The target is ribosomal RNA large subunit methyltransferase H, an enzyme that methylates bacterial ribosomal RNA.

Target sequence: MKINIYAILKPTADNFDQIIKEFIKMSSKYAKVEVHYIFNKNIAKAQTIGEKESQLAYSQTYEPLLKGYNIALDVLGKRVDTYAFSSLIDNKNEVNFFIGGAYGFQREFLNKCDSVISLSDLTMAHKVANVVLTEQIFRSLCIQNNHPYHK

The starting design is a 90-residue minibinder: GSSSSSSSEKNKLMIPEFIKFLKEEKAKGVPDLEMIADIVLFLQYLMKKGANLDFSEEEKKEVAEILKDRPKVLKFYQSLIEEFRKELKR

Here is the predicted structure of the unmutated complex.
Amino acid sequence: MKINIYAILKPTADNFDQIIKEFIKMSSKYAKVEVHYIFNKNIAKAQTIGEKESQLAYSQTYEPLLKGYNIALDVLGKRVDTYAFSSLIDNKNEVNFFIGGAYGFQREFLNKCDSVISLSDLTMAHKVANVVLTEQIFRSLCIQNNHPYHK
Amino acid sequence: GSSSSSSSEKNKLMIPEFIKFLKEEKAKGVPDLEMIADIVLFLQYLMKKGANLDFSEEEKKEVAEILKDRPKVLKFYQSLIEEFRKELKR
Repeated sequence: MKINIYAILKPTADNFDQIIKEFIKMSSKYAKVEVHYIFNKNIAKAQTIGEKESQLAYSQTYEPLLKGYNIALDVLGKRVDTYAFSSLIDNKNEVNFFIGGAYGFQREFLNKCDSVISLSDLTMAHKVANVVLTEQIFRSLCIQNNHPYHK
Repeated sequence: GSSSSSSSEKNKLMIPEFIKFLKEEKAKGVPDLEMIADIVLFLQYLMKKGANLDFSEEEKKEVAEILKDRPKVLKFYQSLIEEFRKELKR
């Protein structure tokens, strides 16, 4: 099983990245999890212009990456609990998570995803969303394999 | 009333609950990575209830004392508070 996480974020080595790597390492027994940070010149420019331009730039970046089972994280997505999240990724060969930039997603991009979910009622910083996401992935793998981490 | 004032009232009720939670986690010997995940979930819950996570200096010192033997957790908590408060100001 392969899981890719794409985030519109400048790569930085910080405390969040350290924790994300630890969850990925703990998940490696069950799935190969990779995080891909994307922040190019087109995105940087669009974010100085406005919301619609930013959302378009995110779509242009992410659409070529659509493959396997594609899940967008969006605050207006369907809220899922731990068991619903686990069921969502169960029995998949490849799962791709897309974390939007500061301005969220175009509706057209969301319509191309297999699922649109929310991990919180609040907008989260991308690094915090990555920590939550990688923890939920590890917790789901533990549920599927009867590991005692989930309680 | 102002939302800042309302959030300050929520902090007074909610932050002591977070501190109690940390003491319980420490007493149980919860491993660092599990405590980090629990902290994320608990702080998200407080924000959902209207807290703005503006810890007083006394509260910051109390958290630091509870987590003094867990520098990874303490550093993560500090970074997390800064990120959550930035999101609330959007």

The site spans a target helix bearing Asn15, Phe16, Ile19, Glu22, Phe23 and Met26, another bearing Val128, Val131, Val132 and Glu135, and loops that include Arg79, Ser120 to Ala125, and Tyr149. The binder meets it with its second and fourth helices. All structures and shifts in binding described here come from computation, not experiment. Every change is to the binder and is made on the current lead, initially the starting design.

## Design 1: K48E/S79Q

Would K48E/S79Q alter how the binder holds the target? No, predicted binding is essentially the same, and the lead stays. Binder Lys48 forms a salt bridge with target Asp121 but lies near positive Arg79. Glu48 reverses this, pairing with Arg79 and sitting near Asp121, with hydrogen bonds to Ser120 and the Asp121 backbone. Either charge seems to meet both attraction and repulsion. Binder Gln79, like the serine, hydrogen-bonds to target Asn15 and touches Phe16.

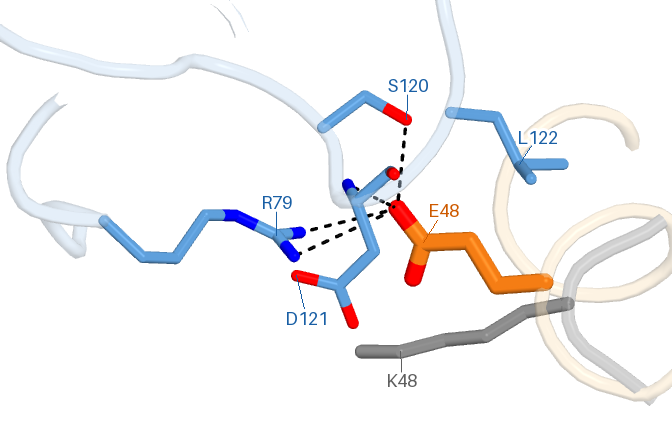
K48E, with the old side chain in gray, the new in orange, and target Arg79, Ser120, Asp121 and Leu122 in blue. Throughout, dashed lines are the polar contacts of just the one model drawn; a bond that most other predictions lack is treated as absent in the text.

## Design 2: L33F/E83L

True or false: L33F/E83L makes little difference to binding. False; predicted binding deteriorates, and the pair is dropped. Binder Leu33 rests against target Ile19, Glu22, Phe23 and Met26, while Glu83 lies on Phe16, Ala125 and Val128. The variant cannot be placed reliably, so its contacts are unknown. A rigid ring may fit poorly at 33, but either change could be responsible.

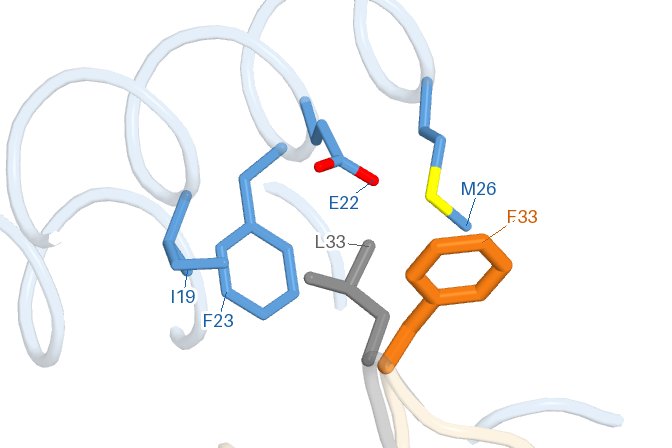
L33F beside target Ile19, Glu22, Phe23 and Met26, with the variant laid onto the earlier design's pose.

## Design 3: K48R

Would you expect K48R to help the binder engage the target? No, modelled engagement seems unaffected, so lysine stays. Arg48 keeps the charge but only grazes target Asp121 and Leu122. The salt bridge goes, as does binder Glu87's contact with target Met124, suggesting that neither is essential here.

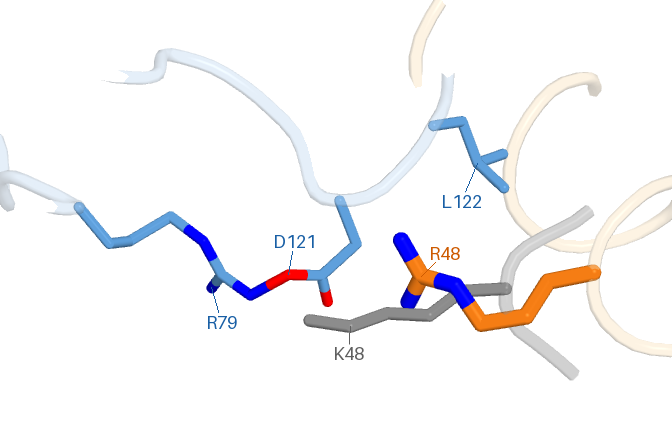
K48R near target Arg79, Asp121 and Leu122.

## Design 4: L33I

Would one anticipate a drop in predicted binding from L33I? No, comparable binding is expected, and the lead is unchanged. Isoleucine covers target Ile19, Glu22, Phe23 and Met26 just as leucine does. This largely oily patch apparently accepts either branching pattern.

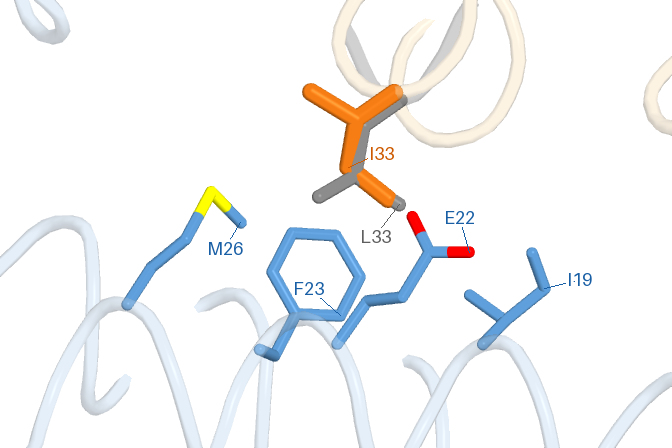
L33I beside target Ile19, Glu22, Phe23 and Met26.

## Design 5: L41H

Would L41H leave the binder holding the target any differently? Yes, more strongly by prediction, and this becomes the current lead. Leu41, on the binder's second helix, has no consistent target contact, and His41 only brushes target Val132. So light a touch does not explain the gain.

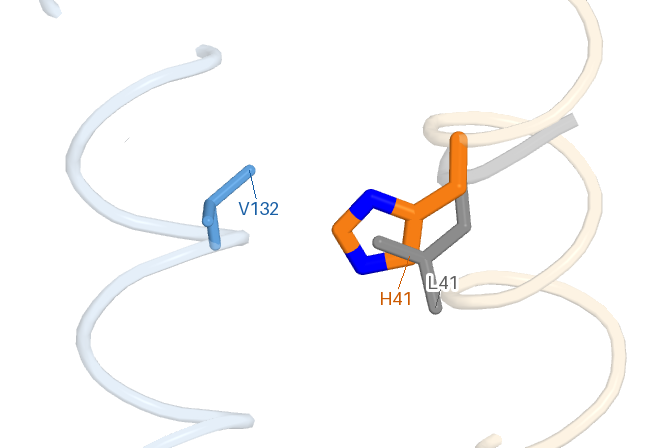
L41H near target Val132.

## Design 6: A37G/Q44L

True or false: A37G/Q44L changes binding very little. True, according to the prediction, so the pair is not kept. Binder Ala37 sits against target Glu135, whereas glycine, lacking the methyl group, only skims Phe23, Glu135 and Tyr149. Binder position 44 exchanges a hydrogen bond to target Ser120 for nonpolar contact with Met124. Elsewhere, binder Glu34 and Asp38 gain salt bridges to target Lys151 and Arg139, and binder Leu80 reaches Phe16. Gains and losses may cancel.

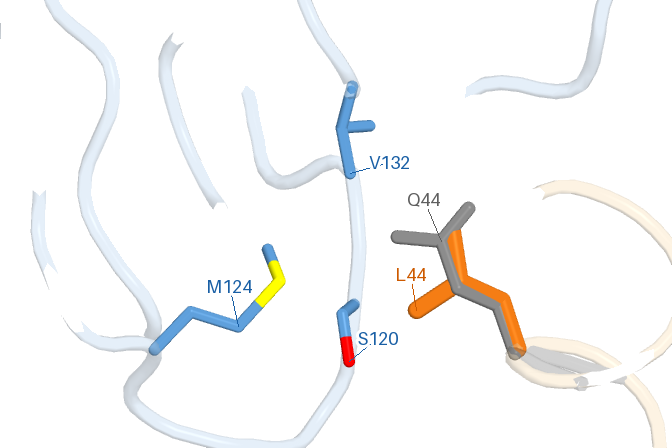
Q44L near target Ser120, Met124 and Val132, with the old binder laid onto the new pose.

## Design 7: E34Q/Q44L

Would you expect E34Q/Q44L to help? Yes, the prediction says it should, and both changes join the lead. Binder Gln34 lies against target Tyr149 as glutamate did, but without the charge. Leu44 again gives up target Ser120 for Met124, a natural partner for an oily side chain. Design 6 also contains Leu44 and shows no gain, but its companion change differs, so credit remains with the pair.

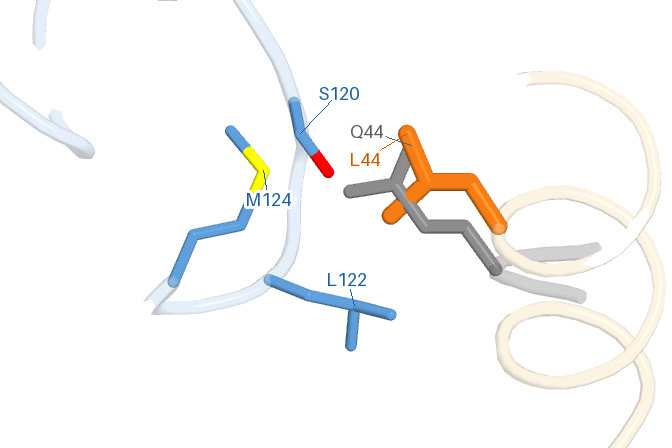
Q44L near target Ser120, Leu122 and Met124.

## Design 8: L80K/E87K

Would the L80K/E87K variant be expected to bind less well than the current lead? Yes, its predicted binding is far weaker, and it is set aside. On the binder's fourth helix, Leu80 nestles against target Phe16 and Val128, while Glu87 lightly touches Thr123, Met124 and Ala125. No dependable bound arrangement emerges for the variant. Burying lysine's charge among oily groups at 80 is a plausible cost, though E87K may contribute.

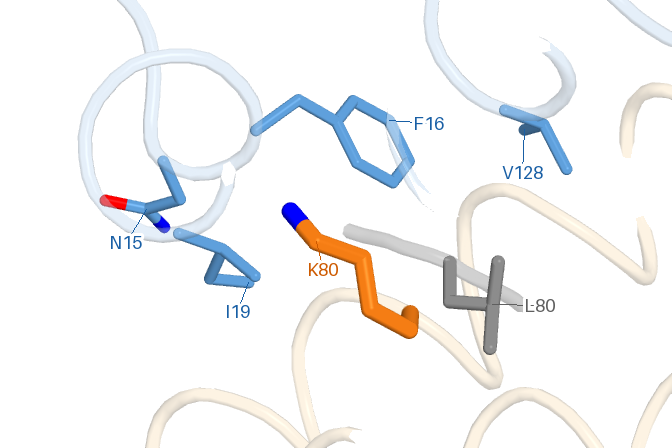
L80K near target Asn15, Phe16, Ile19 and Val128.

## Design 9: I36W/K75L

Would I36W/K75L make any difference to the binder's hold? Yes, it is predicted to be much weaker, and neither change is kept. Trp36 still meets target Ile19, as isoleucine did, but Leu75 loses lysine's contact with target Asn15. Binder Lys72 also stops packing against target Ile19 and Glu22, and binder Phe76 leaves Val131. The bulky tryptophan may push its neighbours away, although the two changes are not separated.

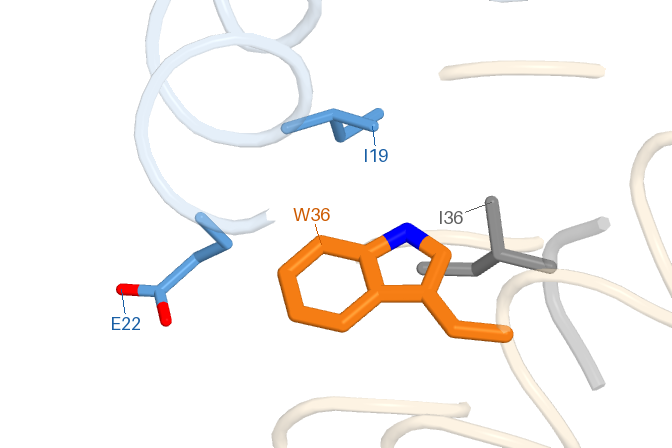
I36W near target Ile19 and Glu22.

## Design 10: K48M/F76I

True or false: K48M/F76I leaves binding much as it is. False; computed binding worsens, so the lead stands. Met48 cannot form the salt bridge and only grazes target Asp121 and Leu122. Binder Phe76 spans target Phe16, Ile19 and Val131, whereas the smaller isoleucine reaches just Asn15 and Ile19. Binder Lys72 also loses packing against target Glu22. Since K48R gives up the same bridge without penalty, the missing ring is the likelier cause.

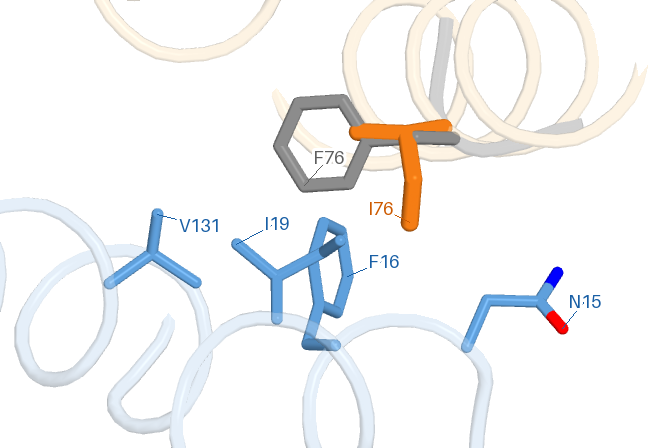
F76I near target Asn15, Phe16, Ile19 and Val131.

## Design 11: P31S/L80F

Would you expect P31S/L80F to aid engagement? No, it is predicted to hinder it greatly, and the pair is dropped. Binder position 31, in a loop, makes no lasting target contact as proline or serine. Phe80 adds target Val132 to leucine's partners, Phe16 and Val128, and binder Glu87 settles against Ala125. However, binder Leu33 and Lys72 both lose target Ile19, and Lys48 loses its bridge to Asp121. The larger ring may shift the binder, or removing proline may loosen the loop.

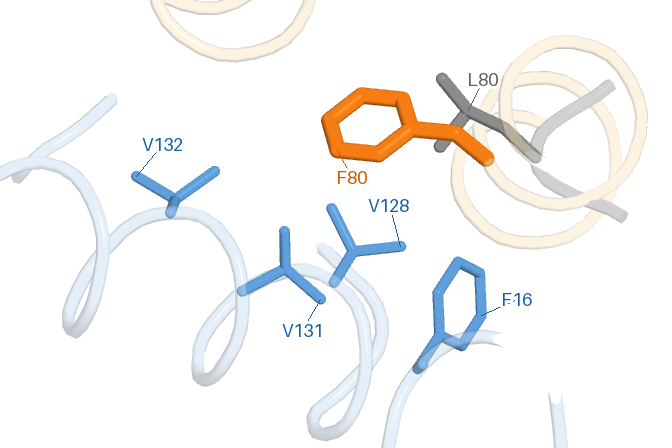
L80F near target Phe16, Val128, Val131 and Val132.

## Design 12: L33M/E87Q

Would one anticipate poorer predicted binding from L33M/E87Q? No, far better binding is expected, and this design becomes the current lead. Met33 retains leucine's contacts with target Ile19, Glu22, Phe23 and Met26, and its flexible chain may fit them more closely. Where Glu87 only skims the target loop, Gln87 hydrogen-bonds to the backbone of Thr123. Glutamine's amide can donate a hydrogen bond, which charged glutamate cannot. Either change, or both, could supply the gain.

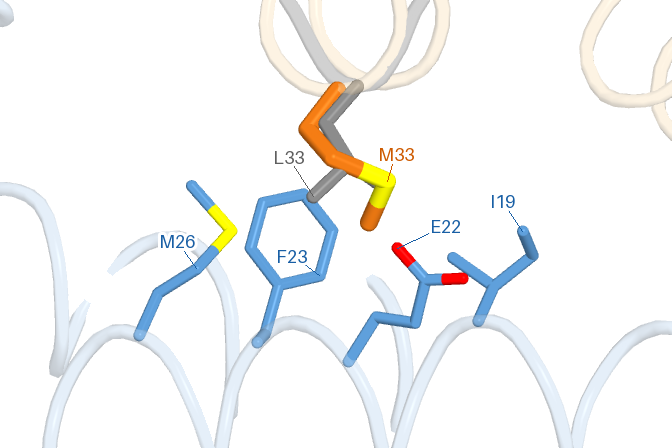
L33M beside target Ile19, Glu22, Phe23 and Met26.

## Design 13: I36E/K48F

Would I36E/K48F change how firmly the binder holds? Yes, the predicted hold is far weaker, and the lead remains. The variant has no trustworthy placement on the target. Glu36 puts a charge where isoleucine met oily target Ile19, and Phe48 replaces the partner of target Asp121 with a ring. Given the earlier tolerance at 48, Glu36 is the stronger suspect, though a ring there is never tested alone.

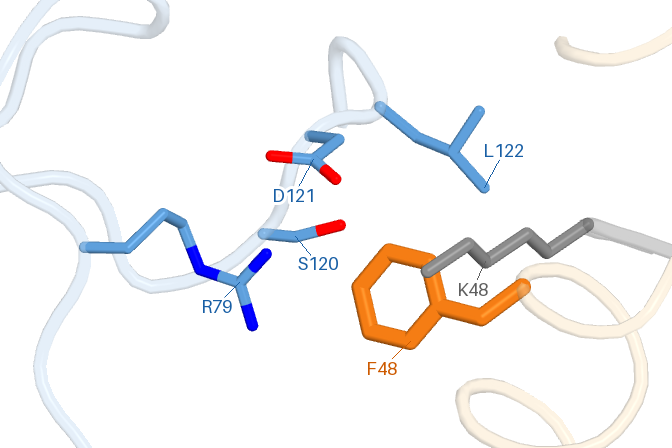
K48F near target Arg79, Ser120, Asp121 and Leu122.

## Design 14: L80F

True or false: L80F on its own barely affects binding. False; modelled binding declines, and leucine stays. Phe80 keeps target Val128 but loses Phe16, and binder Phe84 loses its own contact with Val128. Together with design 11, this suggests that a ring at 80 disturbs the surrounding packing.

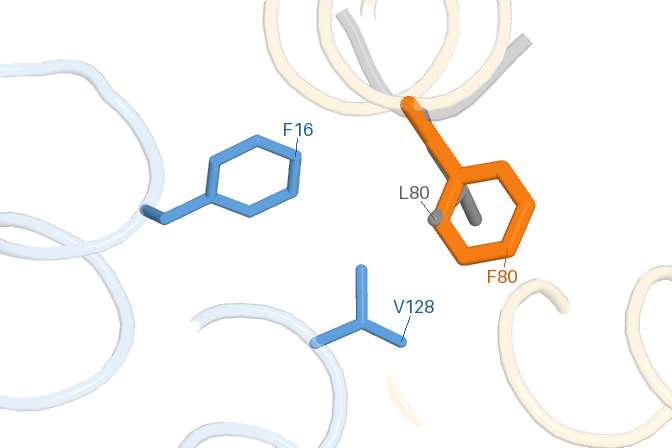
L80F near target Phe16 and Val128.

## Design 15: A37G/S79D

Would you expect A37G/S79D to help the binder? No, computed engagement is about the same, and neither change is adopted. Gly37 weakens the contact with target Glu135, while Asp79 preserves serine's hydrogen bond to target Asn15 and contact with Phe16. Binder Ile36 gains target Phe23, Asp38 pairs with target Arg139, and His41 hydrogen-bonds to target Glu135. Once more, extra contacts bring no net gain.

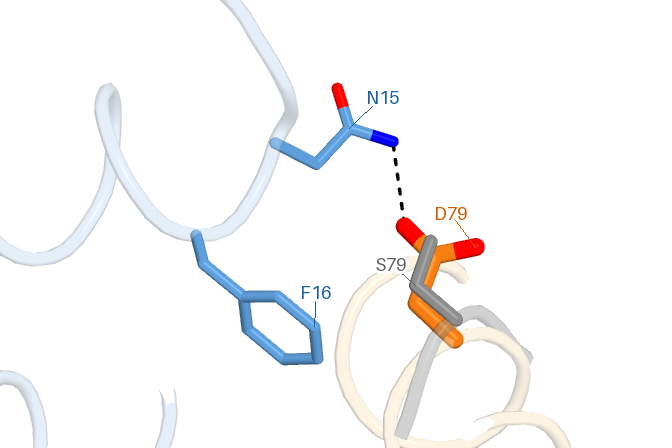
S79D near target Asn15 and Phe16.

## What this target wants

The best overall is design 12, carrying L33M/E34Q/L41H/Q44L/E87Q. It is predicted to bind far better than the start, with a confidently modelled interface.

Final sequence: GSSSSSSSEKNKLMIPEFIKFLKEEKAKGVPDMQMIADIVHFLLYLMKKGANLDFSEEEKKEVAEILKDRPKVLKFYQSLIEEFRKQLKR

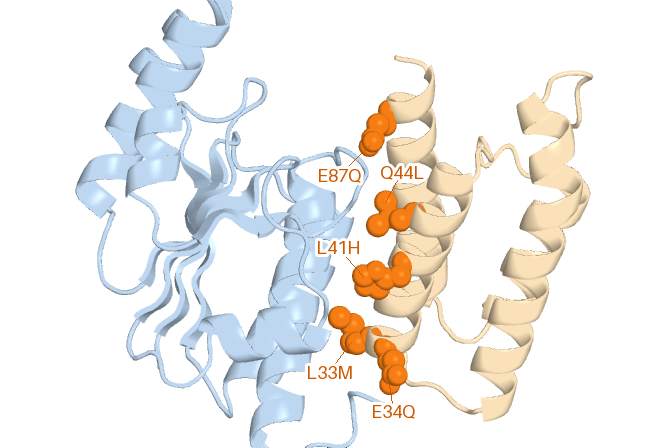
The final complex, with the target in pale blue, the binder in pale orange, and side chains that differ from the start as orange spheres.

The predictions favor a nonpolar core of well-matched sizes: binder Met33 on the target patch around Phe23 and Met26, Ile36 on Ile19, Phe76 across Phe16, Ile19 and Val131, and Leu80 and Phe84 on Val128. Binder Leu44 and Met47 cover target Met124 and Leu122.

Around that core, the favored design has neutral glutamines at binder positions 34 and 87, facing target Tyr149 and the Thr123 backbone, plus histidine at 41. Binder Lys72 pairs with target Glu22. Position 48 appears to accept either charge, and 79 accepts serine, glutamine or aspartate, each able to hydrogen-bond to target Asn15.

The predictions disfavor phenylalanine at binder position 80. With less certainty, because these changes come in pairs, they also argue against charges at 36 or 80, large rings at 33 or 36, and replacing the ring at 76 with a smaller side chain.